# Reading a minibinder's interface with a pentapeptide repeat protein

The starting design is a 65-residue minibinder that lays its third and fourth strands against the target, with a helix adding nonpolar contacts. The target is a pentapeptide repeat-containing protein from Pseudonocardiaceae, possibly a single domain of it.

Target sequence: MEFLQCRGIGWQLELAQAQDVFVEDSRLDYAVLRIEKVKGHLVLSGCSLREAVITGDVSNVLFTDCDLTGAEFQATRAAGCDLRGSELTGARGLLTLRGATLDASQASSAAAAIVTDAGLLLGD

Starting design: MEFRARRRGGVRTYEIYLGPDFYLRFRVRRRASSLPIRFSSPDVPPAEHRRAEAIIELAIYLASR

Predicted starting complex, target first:
Amino acid sequence: MEFLQCRGIGWQLELAQAQDVFVEDSRLDYAVLRIEKVKGHLVLSGCSLREAVITGDVSNVLFTDCDLTGAEFQATRAAGCDLRGSELTGARGLLTLRGATLDASQASSAAAAIVTDAGLLLGD
Amino acid sequence: MEFRARRRGGVRTYEIYLGPDFYLRFRVRRRASSLPIRFSSPDVPPAEHRRAEAIIELAIYLASR
């Protein structure tokens, strides 16, 4: 199932079972995504997810080239989740993503996000 | 609600417009199990969301036949 160039600003979206779901070039700012189970593929590519909340089992979910600025993760499982190429500035709950993959180009924004999530303040 | 369905090469593309913050364009090439999909938004009446949900369920049903 392919979602192409959608706009879902402030959506609450429940995915009870996701099997081969692809979301491309879509604007999902302030959305709430609840994922219960992924069968096969769930891929978000080139999506805007600014200030979104992502909850549930994100194991093997791909967030490829997404804008996750200020997004909040409340993952229950994240083994095999891939965030490479995505913008993580101001994201929260990255510590719930045990087993997720990042790349070196994300290191400073991911570190700042984790530090802030731990309750430390970042000075100018 | 603006709704359009177009078939091309045996694949139907569906479009649903409920406002500037709700535009949905999708294709179902084979059986999907991401249902139920539920929407809510402060800018769109709940009945319009349920119509969009029903269209998605119908599209998945038609693709599985």

Binder strand 3 pairs its backbone with target Glu2, Leu4 and Arg7, while strand 4 runs along the target from Gln12 to Ala16. All structures and binding effects here are computed estimates that experiments would have to confirm.

Each step is compared with the baseline, the best design so far. Residues belong to the binder unless marked as the target's.

## The two contacting strands

Problem: Phe22 and Phe39 rest on target Trp11, and Phe39 also meets target Leu13. Arg25 hydrogen-bonds to target Gln5 and pairs with target Leu4. What do Phe22Tyr, Arg25Leu and Phe39Thr do?

Solution: The modelled interaction gets much weaker, and no reliable pose emerges. Small, polar threonine may cover the greasy patch poorly, though any of the three could be responsible.

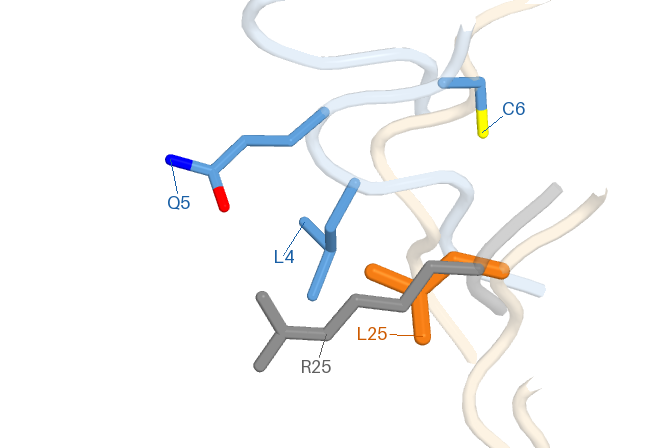
Arg25Leu overlaid on the baseline pose, with the old side chain gray, the new one orange, and target Leu4, Gln5 and Cys6 blue. The close-ups each come from a single predicted structure, whose polar contacts are dashed; only those that persist from model to model count as bonds in the text.

Problem: Phe26 packs against target Met1 and Phe3, and Arg38 forms a salt bridge with target Glu14. How do Phe26Tyr and Arg38Trp fare?

Solution: They greatly weaken the modelled interaction, leaving the binder's placement uncertain. Plausibly, the hydroxyl suits its nonpolar surroundings badly, or the lost charge pair matters.

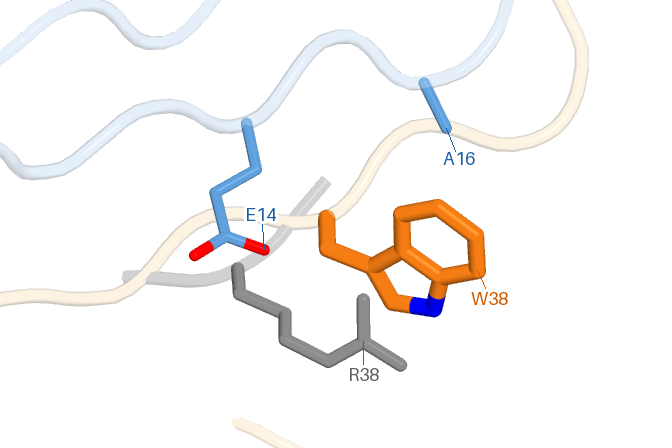
Arg38Trp beside target Glu14 and Ala16.

Problem: Asp21 pairs with and packs on target Ile9, Tyr23 lies against target Gln5 and Arg7, and Phe39 covers target Trp11 and Leu13. What follows from Asp21Asn, Tyr23Phe and Phe39Ile?

Solution: The modelled interaction gets stronger, and all three enter the baseline. Asn21 and Ile39 keep their predecessors' contacts, while Phe23 holds target Arg7 but leaves Gln5. Phe22 gains a backbone hydrogen bond to target Arg7 and Ile37 reaches target Met1, although Leu24 leaves target Cys6 and Ser40 loses its side-chain bond to target Gln12. Isoleucine is nonpolar and favors strands, which may help, but the credit cannot be divided.

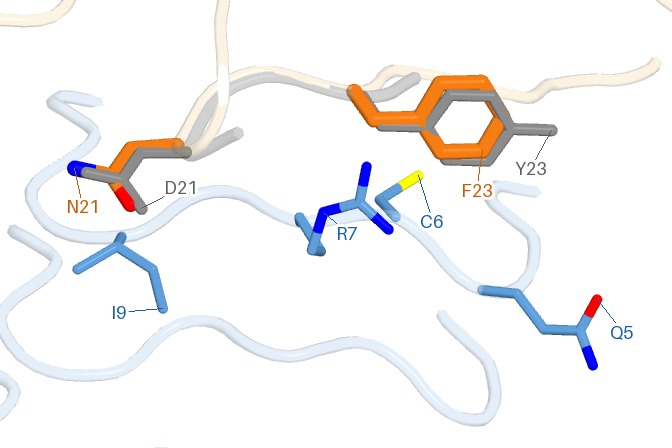
Asp21Asn and Tyr23Phe near target Gln5, Cys6, Arg7 and Ile9.

Problem: Leu24 sits against target Phe3 and Trp11, and Pro36 packs and pairs with target Ala16. What happens with Leu24Met and Pro36Asp?

Solution: The modelled interaction becomes far weaker, with no dependable pose. Giving up proline's rigidity might loosen the entry to strand 4 in this sequence.

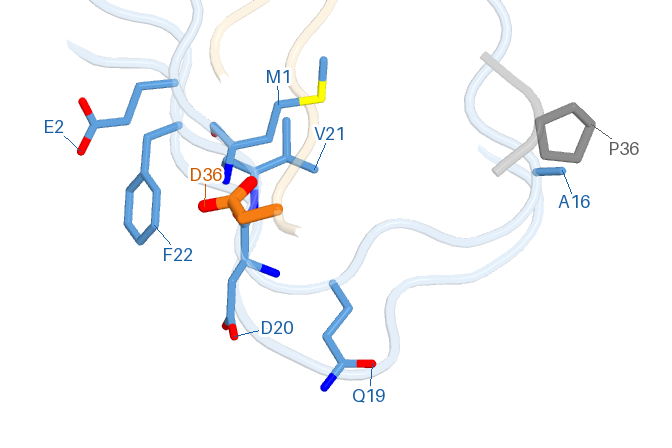
Pro36Asp overlaid on the baseline pose, near target Met1, Ala16 and Gln19.

## The strands and their flanking loops

Problem: Arg25 pairs with and packs on target Leu4 while bonding to target Gln5, and Ser34 touches target Ala18. Where do Arg25Ile and Ser34Tyr lead?

Solution: To a weaker modelled interaction. Ile25 keeps only the backbone pairing, and Tyr34 merely grazes target Gln17 and Gln19. The preceding baseline's lost contacts at Leu24 and Ser40 return, but Phe22 loses its bond to target Arg7. Isoleucine's inability to hydrogen-bond through its side chain may contribute.

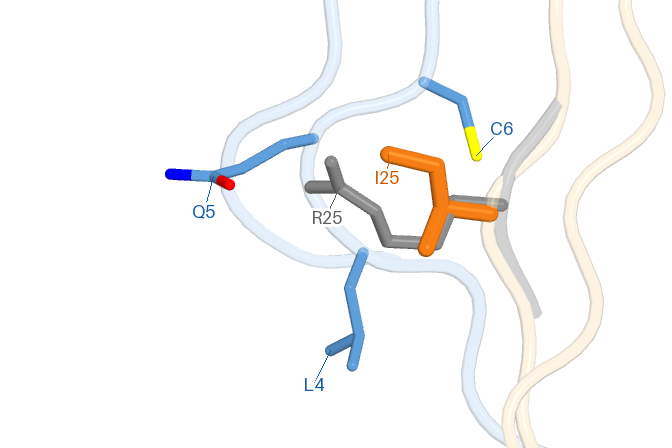
Arg25Ile beside target Leu4, Gln5 and Cys6.

Problem: Pro20 bonds through its backbone to target Arg7, and Arg27 pairs and forms a salt bridge with target Glu2. Leu35 skims target Ala16 and Gln17, and Arg38 pairs and packs with target Glu14. What about Pro20Lys, Arg27Gln, Leu35Val and Arg38Ala?

Solution: The modelled interaction weakens sharply. Gln27 keeps the pairing but loses the salt bridge, Lys20 and Ala38 hardly reach the target, and Asn21 lets go of target Ile9. New packing by Val35 on target Leu15 and Phe22 on target Gly8 apparently cannot offset losses along both strands.

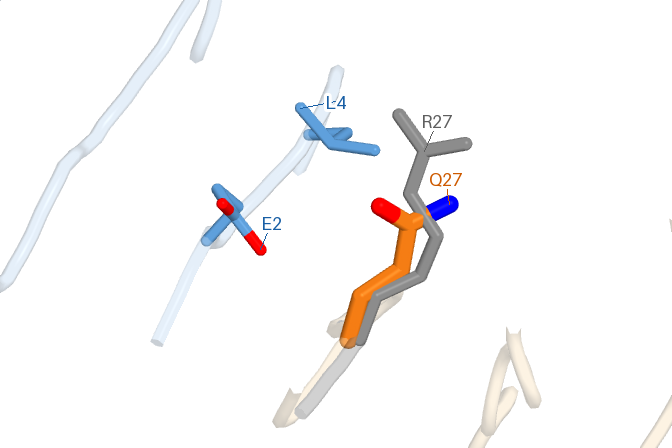
Arg27Gln beside target Glu2 and Leu4.

Problem: Arg29 also forms a salt bridge with target Glu2. With Leu35 brushing target Ala16 and Arg38 against target Glu14, what do Arg29Glu, Leu35Ala and Arg38Phe bring?

Solution: A much weaker modelled interaction and no trustworthy pose. Putting a negative charge where a positive one met the target's glutamate is a likely contributor.

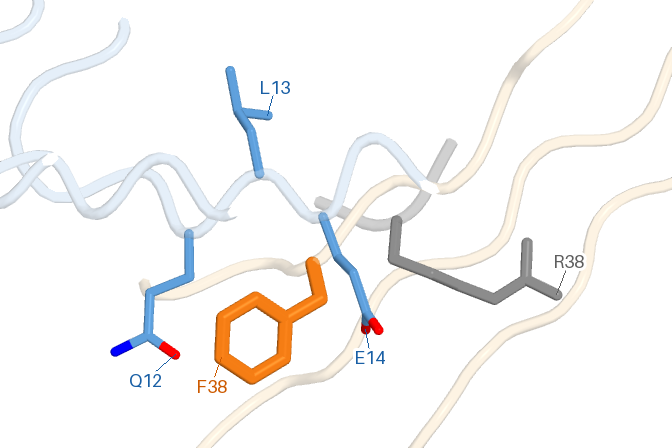
Arg38Phe near target Gln12, Leu13 and Glu14.

Problem: Asn21 holds target Ile9, Arg27 holds target Glu2, Ser34 touches target Ala18, and Ser41 lightly brushes the target loop around Gly10. How do Asn21Val, Arg27Ile, Ser34Glu and Ser41Thr perform?

Solution: The modelled interaction is far weaker, and the binder finds no clear position. Removing the charge at 27 is one candidate cause among several.

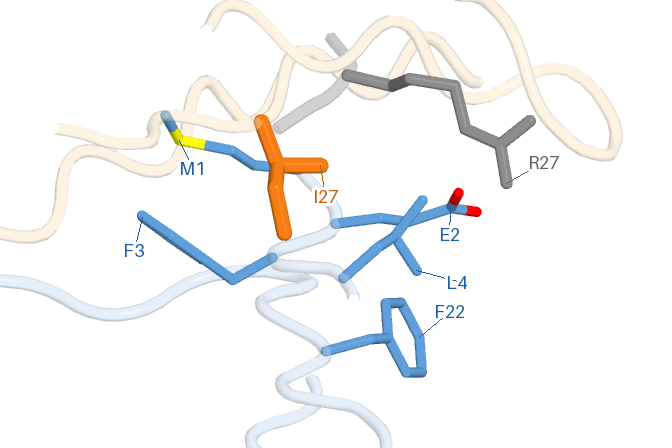
Arg27Ile overlaid on the baseline pose, near target Glu2, Phe3 and Leu4.

Problem: Phe23 lies on target Arg7, Ser34 on target Ala18, Pro36 on target Ala16 and Arg38 on target Glu14. What results from Phe23Asp, Ser34Thr, Pro36Met and Arg38Ile?

Solution: The modelled interaction drops steeply, without a settled pose. Aspartate might seem a natural partner for arginine, but it gives up the ring's packing surface and is a poor strand former. The other substitutions obscure its share.

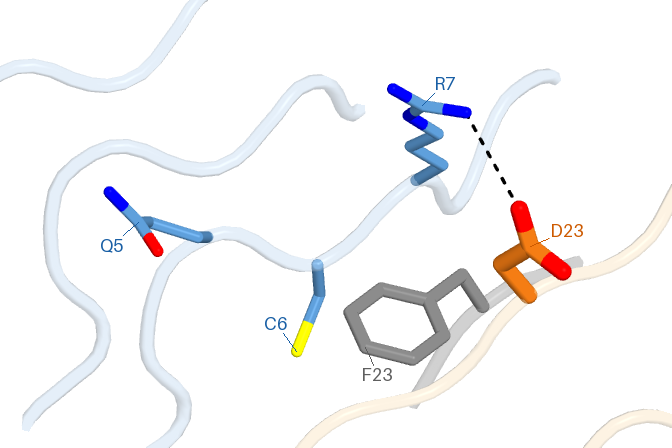
Phe23Asp near target Gln5, Cys6 and Arg7.

Problem: Arg25 contacts target Leu4 and Gln5, and Ile56 in the helix packs on target Met1. What is the effect of Arg25His and Ile56Met?

Solution: The modelled interaction stays about the same, so the baseline stands. His25 still pairs and packs with target Leu4, trading the bond to target Gln5 for one to that leucine's backbone. Met56 reaches target Phe3 as well as Met1. Position 25 may need hydrogen bonding more than a full charge.

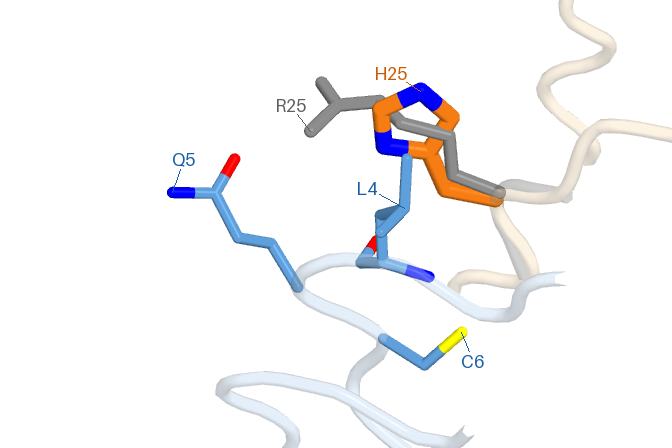
Arg25His beside target Leu4, Gln5 and Cys6.

Problem: Arg27 and Arg29 share target Glu2, while Asn21 meets target Ile9 and Ser34 meets target Ala18. What comes of Asn21Ser, Arg27His, Arg29Tyr and Ser34Gln?

Solution: A large weakening of the modelled interaction, with the pose unresolved. The target's Glu2 is deprived of its arginine partners, which probably contributes.

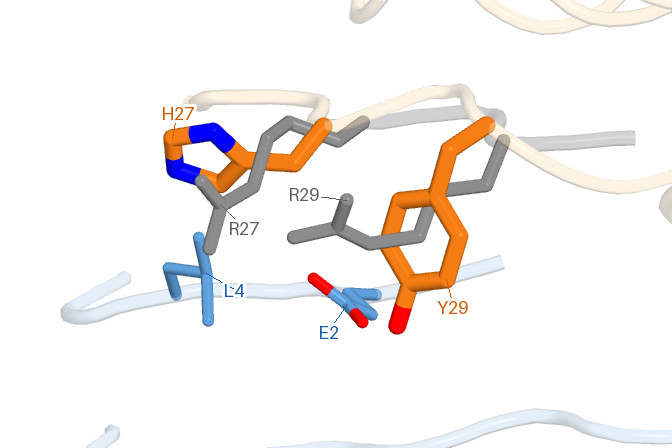
Arg27His and Arg29Tyr overlaid on the baseline pose, near target Glu2 and Leu4.

Problem: Phe22 packs on target Trp11 and pairs with target Arg7, and Arg38 lies along target Glu14. Which way do Phe22Asp and Arg38Glu move things?

Solution: The modelled interaction gets much weaker and yields no convincing pose. Aspartate is probably too short to cover the tryptophan, and Glu38 would face a like charge.

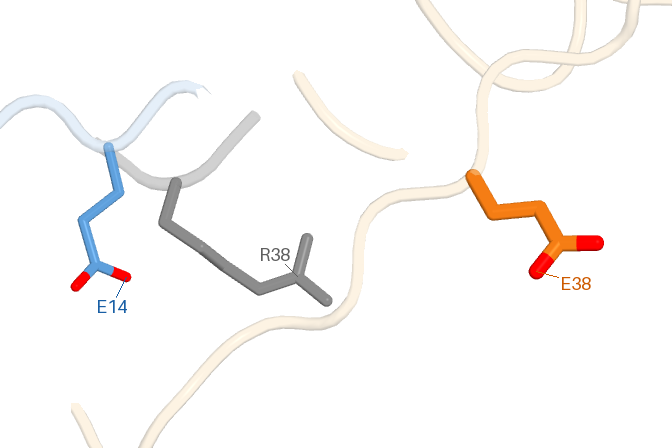
Arg38Glu overlaid on the baseline pose, beside target Glu14.

Problem: Phe26 covers target Met1 and Phe3, Leu35 skims target Ala16, and Ser40 pairs with target Gln12. What do Phe26Pro, Leu35Glu and Ser40Thr do?

Solution: They leave the modelled interaction far weaker and the placement unreliable. Proline lacks a backbone NH and tends to break strands, making it a strong suspect in the middle of strand 3.

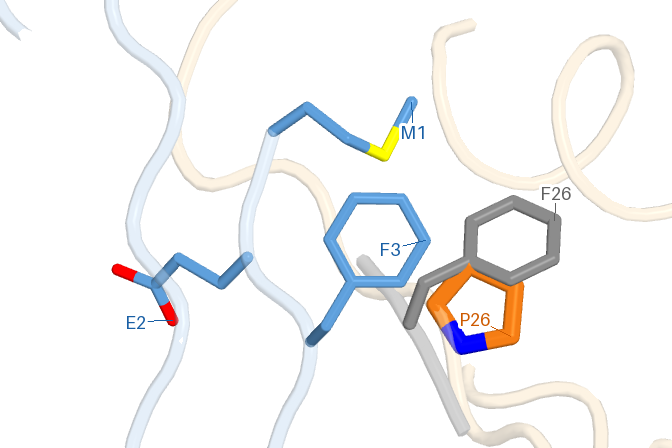
Phe26Pro near target Met1, Glu2 and Phe3.

Problem: Arg4 has no steady target contact, Leu24 packs on target Phe3 and Trp11, Ser34 touches target Ala18, and Pro36 pairs with target Ala16. What happens with Arg4Glu, Leu24Met, Ser34Pro and Pro36Asp?

Solution: The modelled interaction strengthens, and all four join the baseline. Met24 keeps leucine's contacts, Pro34 makes a backbone bond with target Gln19, and Asp36 pairs and packs with target Ala16 and Gln17. Ile37 leaves target Met1, and Glu4 stays off the interface.

Leu24Met and Pro36Asp greatly weakened the prediction on this same baseline, so the reversal comes from adding Arg4Glu, Ser34Pro or both. Perhaps Pro34 stiffens the loop while the backbone NH of Asp36 extends the pairing.

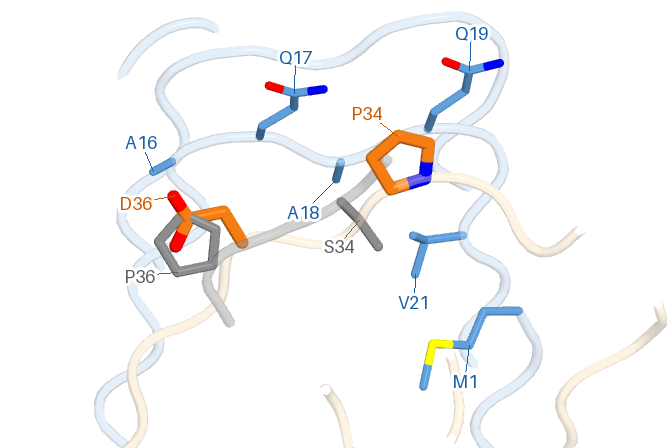
Pro36Asp and Ser34Pro near target Ala16, Gln17, Ala18 and Gln19.

## Around the target's tryptophan

Problem: Phe22 packs on target Trp11, and Ser33 on target Gln19. How do Phe22Arg and Ser33Pro fare?

Solution: The modelled interaction gets stronger, and both are carried forward. Arg22 still packs on the tryptophan and adds a hydrogen bond to the backbone of target Ile9. Pro33 stays on target Gln19, His49 gains a hydrogen bond to target Trp11, and Met24 leaves target Phe3. Arginine's long chain and polar tip may suit this spot, while proline may steady the loop.

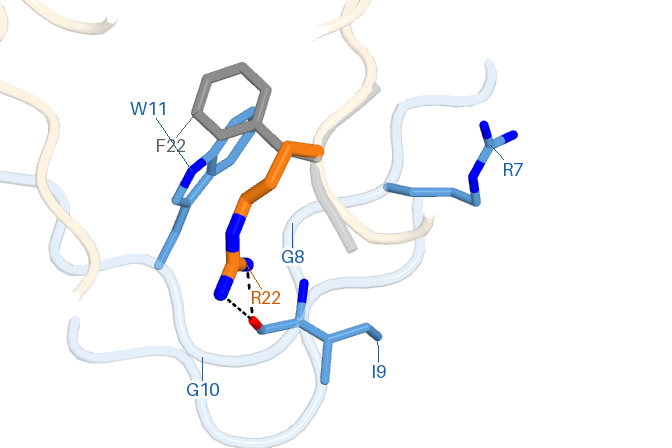
Phe22Arg beside the target loop from Arg7 to Trp11.

Problem: Arg22 contacts target Ile9 and Trp11, and Ser40 bonds to target Gln12 through backbone and side chain. What follows from Arg22Phe and Ser40Ala?

Solution: The modelled interaction weakens. Phe22 retains only packing on target Trp11, and Ala40 only backbone pairing. Met24 regains target Phe3, but Ile39 and His49 lose target Trp11, and Phe23 stops packing on target Arg7. The missing hydrogen bonds probably matter, though the two substitutions cannot be separated.

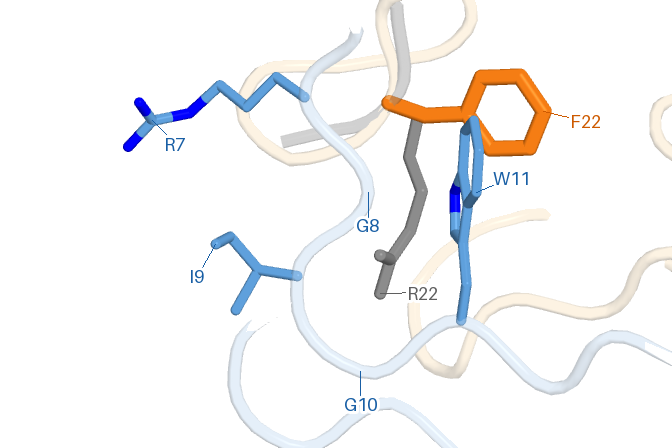
Arg22Phe beside the target loop from Arg7 to Trp11.

## The whole interface

The best design is the baseline reached with Phe22Arg and Ser33Pro. It also carries Arg4Glu, Asp21Asn, Tyr23Phe, Leu24Met, Ser34Pro, Pro36Asp and Phe39Ile. Its modelled interaction is far stronger than the starting design's, and its interface is predicted with confidence.

Final design: MEFEARRRGGVRTYEIYLGPNRFMRFRVRRRAPPLDIRISSPDVPPAEHRRAEAIIELAIYLASR

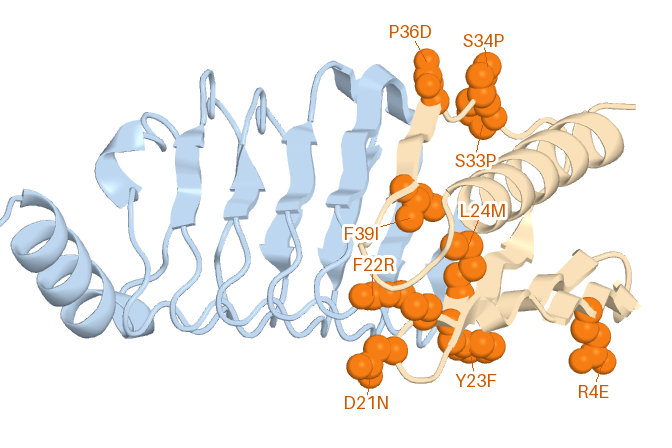
The final complex, with the target pale blue, the binder pale orange, and side chains that differ from the start as orange spheres.

The predictions favor backbone pairing along both binder strands, supported by nonpolar side chains. Phe26, Val28, Leu35, Ile56 and Ile60 gather around target Met1, while Met24, Ile37 and Ile39 cover target Trp11, Leu13 and Leu15. Phe23 lies against target Arg7.

Among polar positions, they favor arginines at 27 and 29 for target Glu2, and at 38 opposite target Glu14. They also favor a hydrogen-bonding side chain at 25, serine at 40, and a long residue at 22 that both packs and bonds. Asp36 is favored only in company, here with Pro34 and Glu4.

The predictions argue against proline within strand 3, acidic residues facing the target's glutamates, and short polar side chains over target Trp11. Because every step combined substitutions, these preferences remain inferences.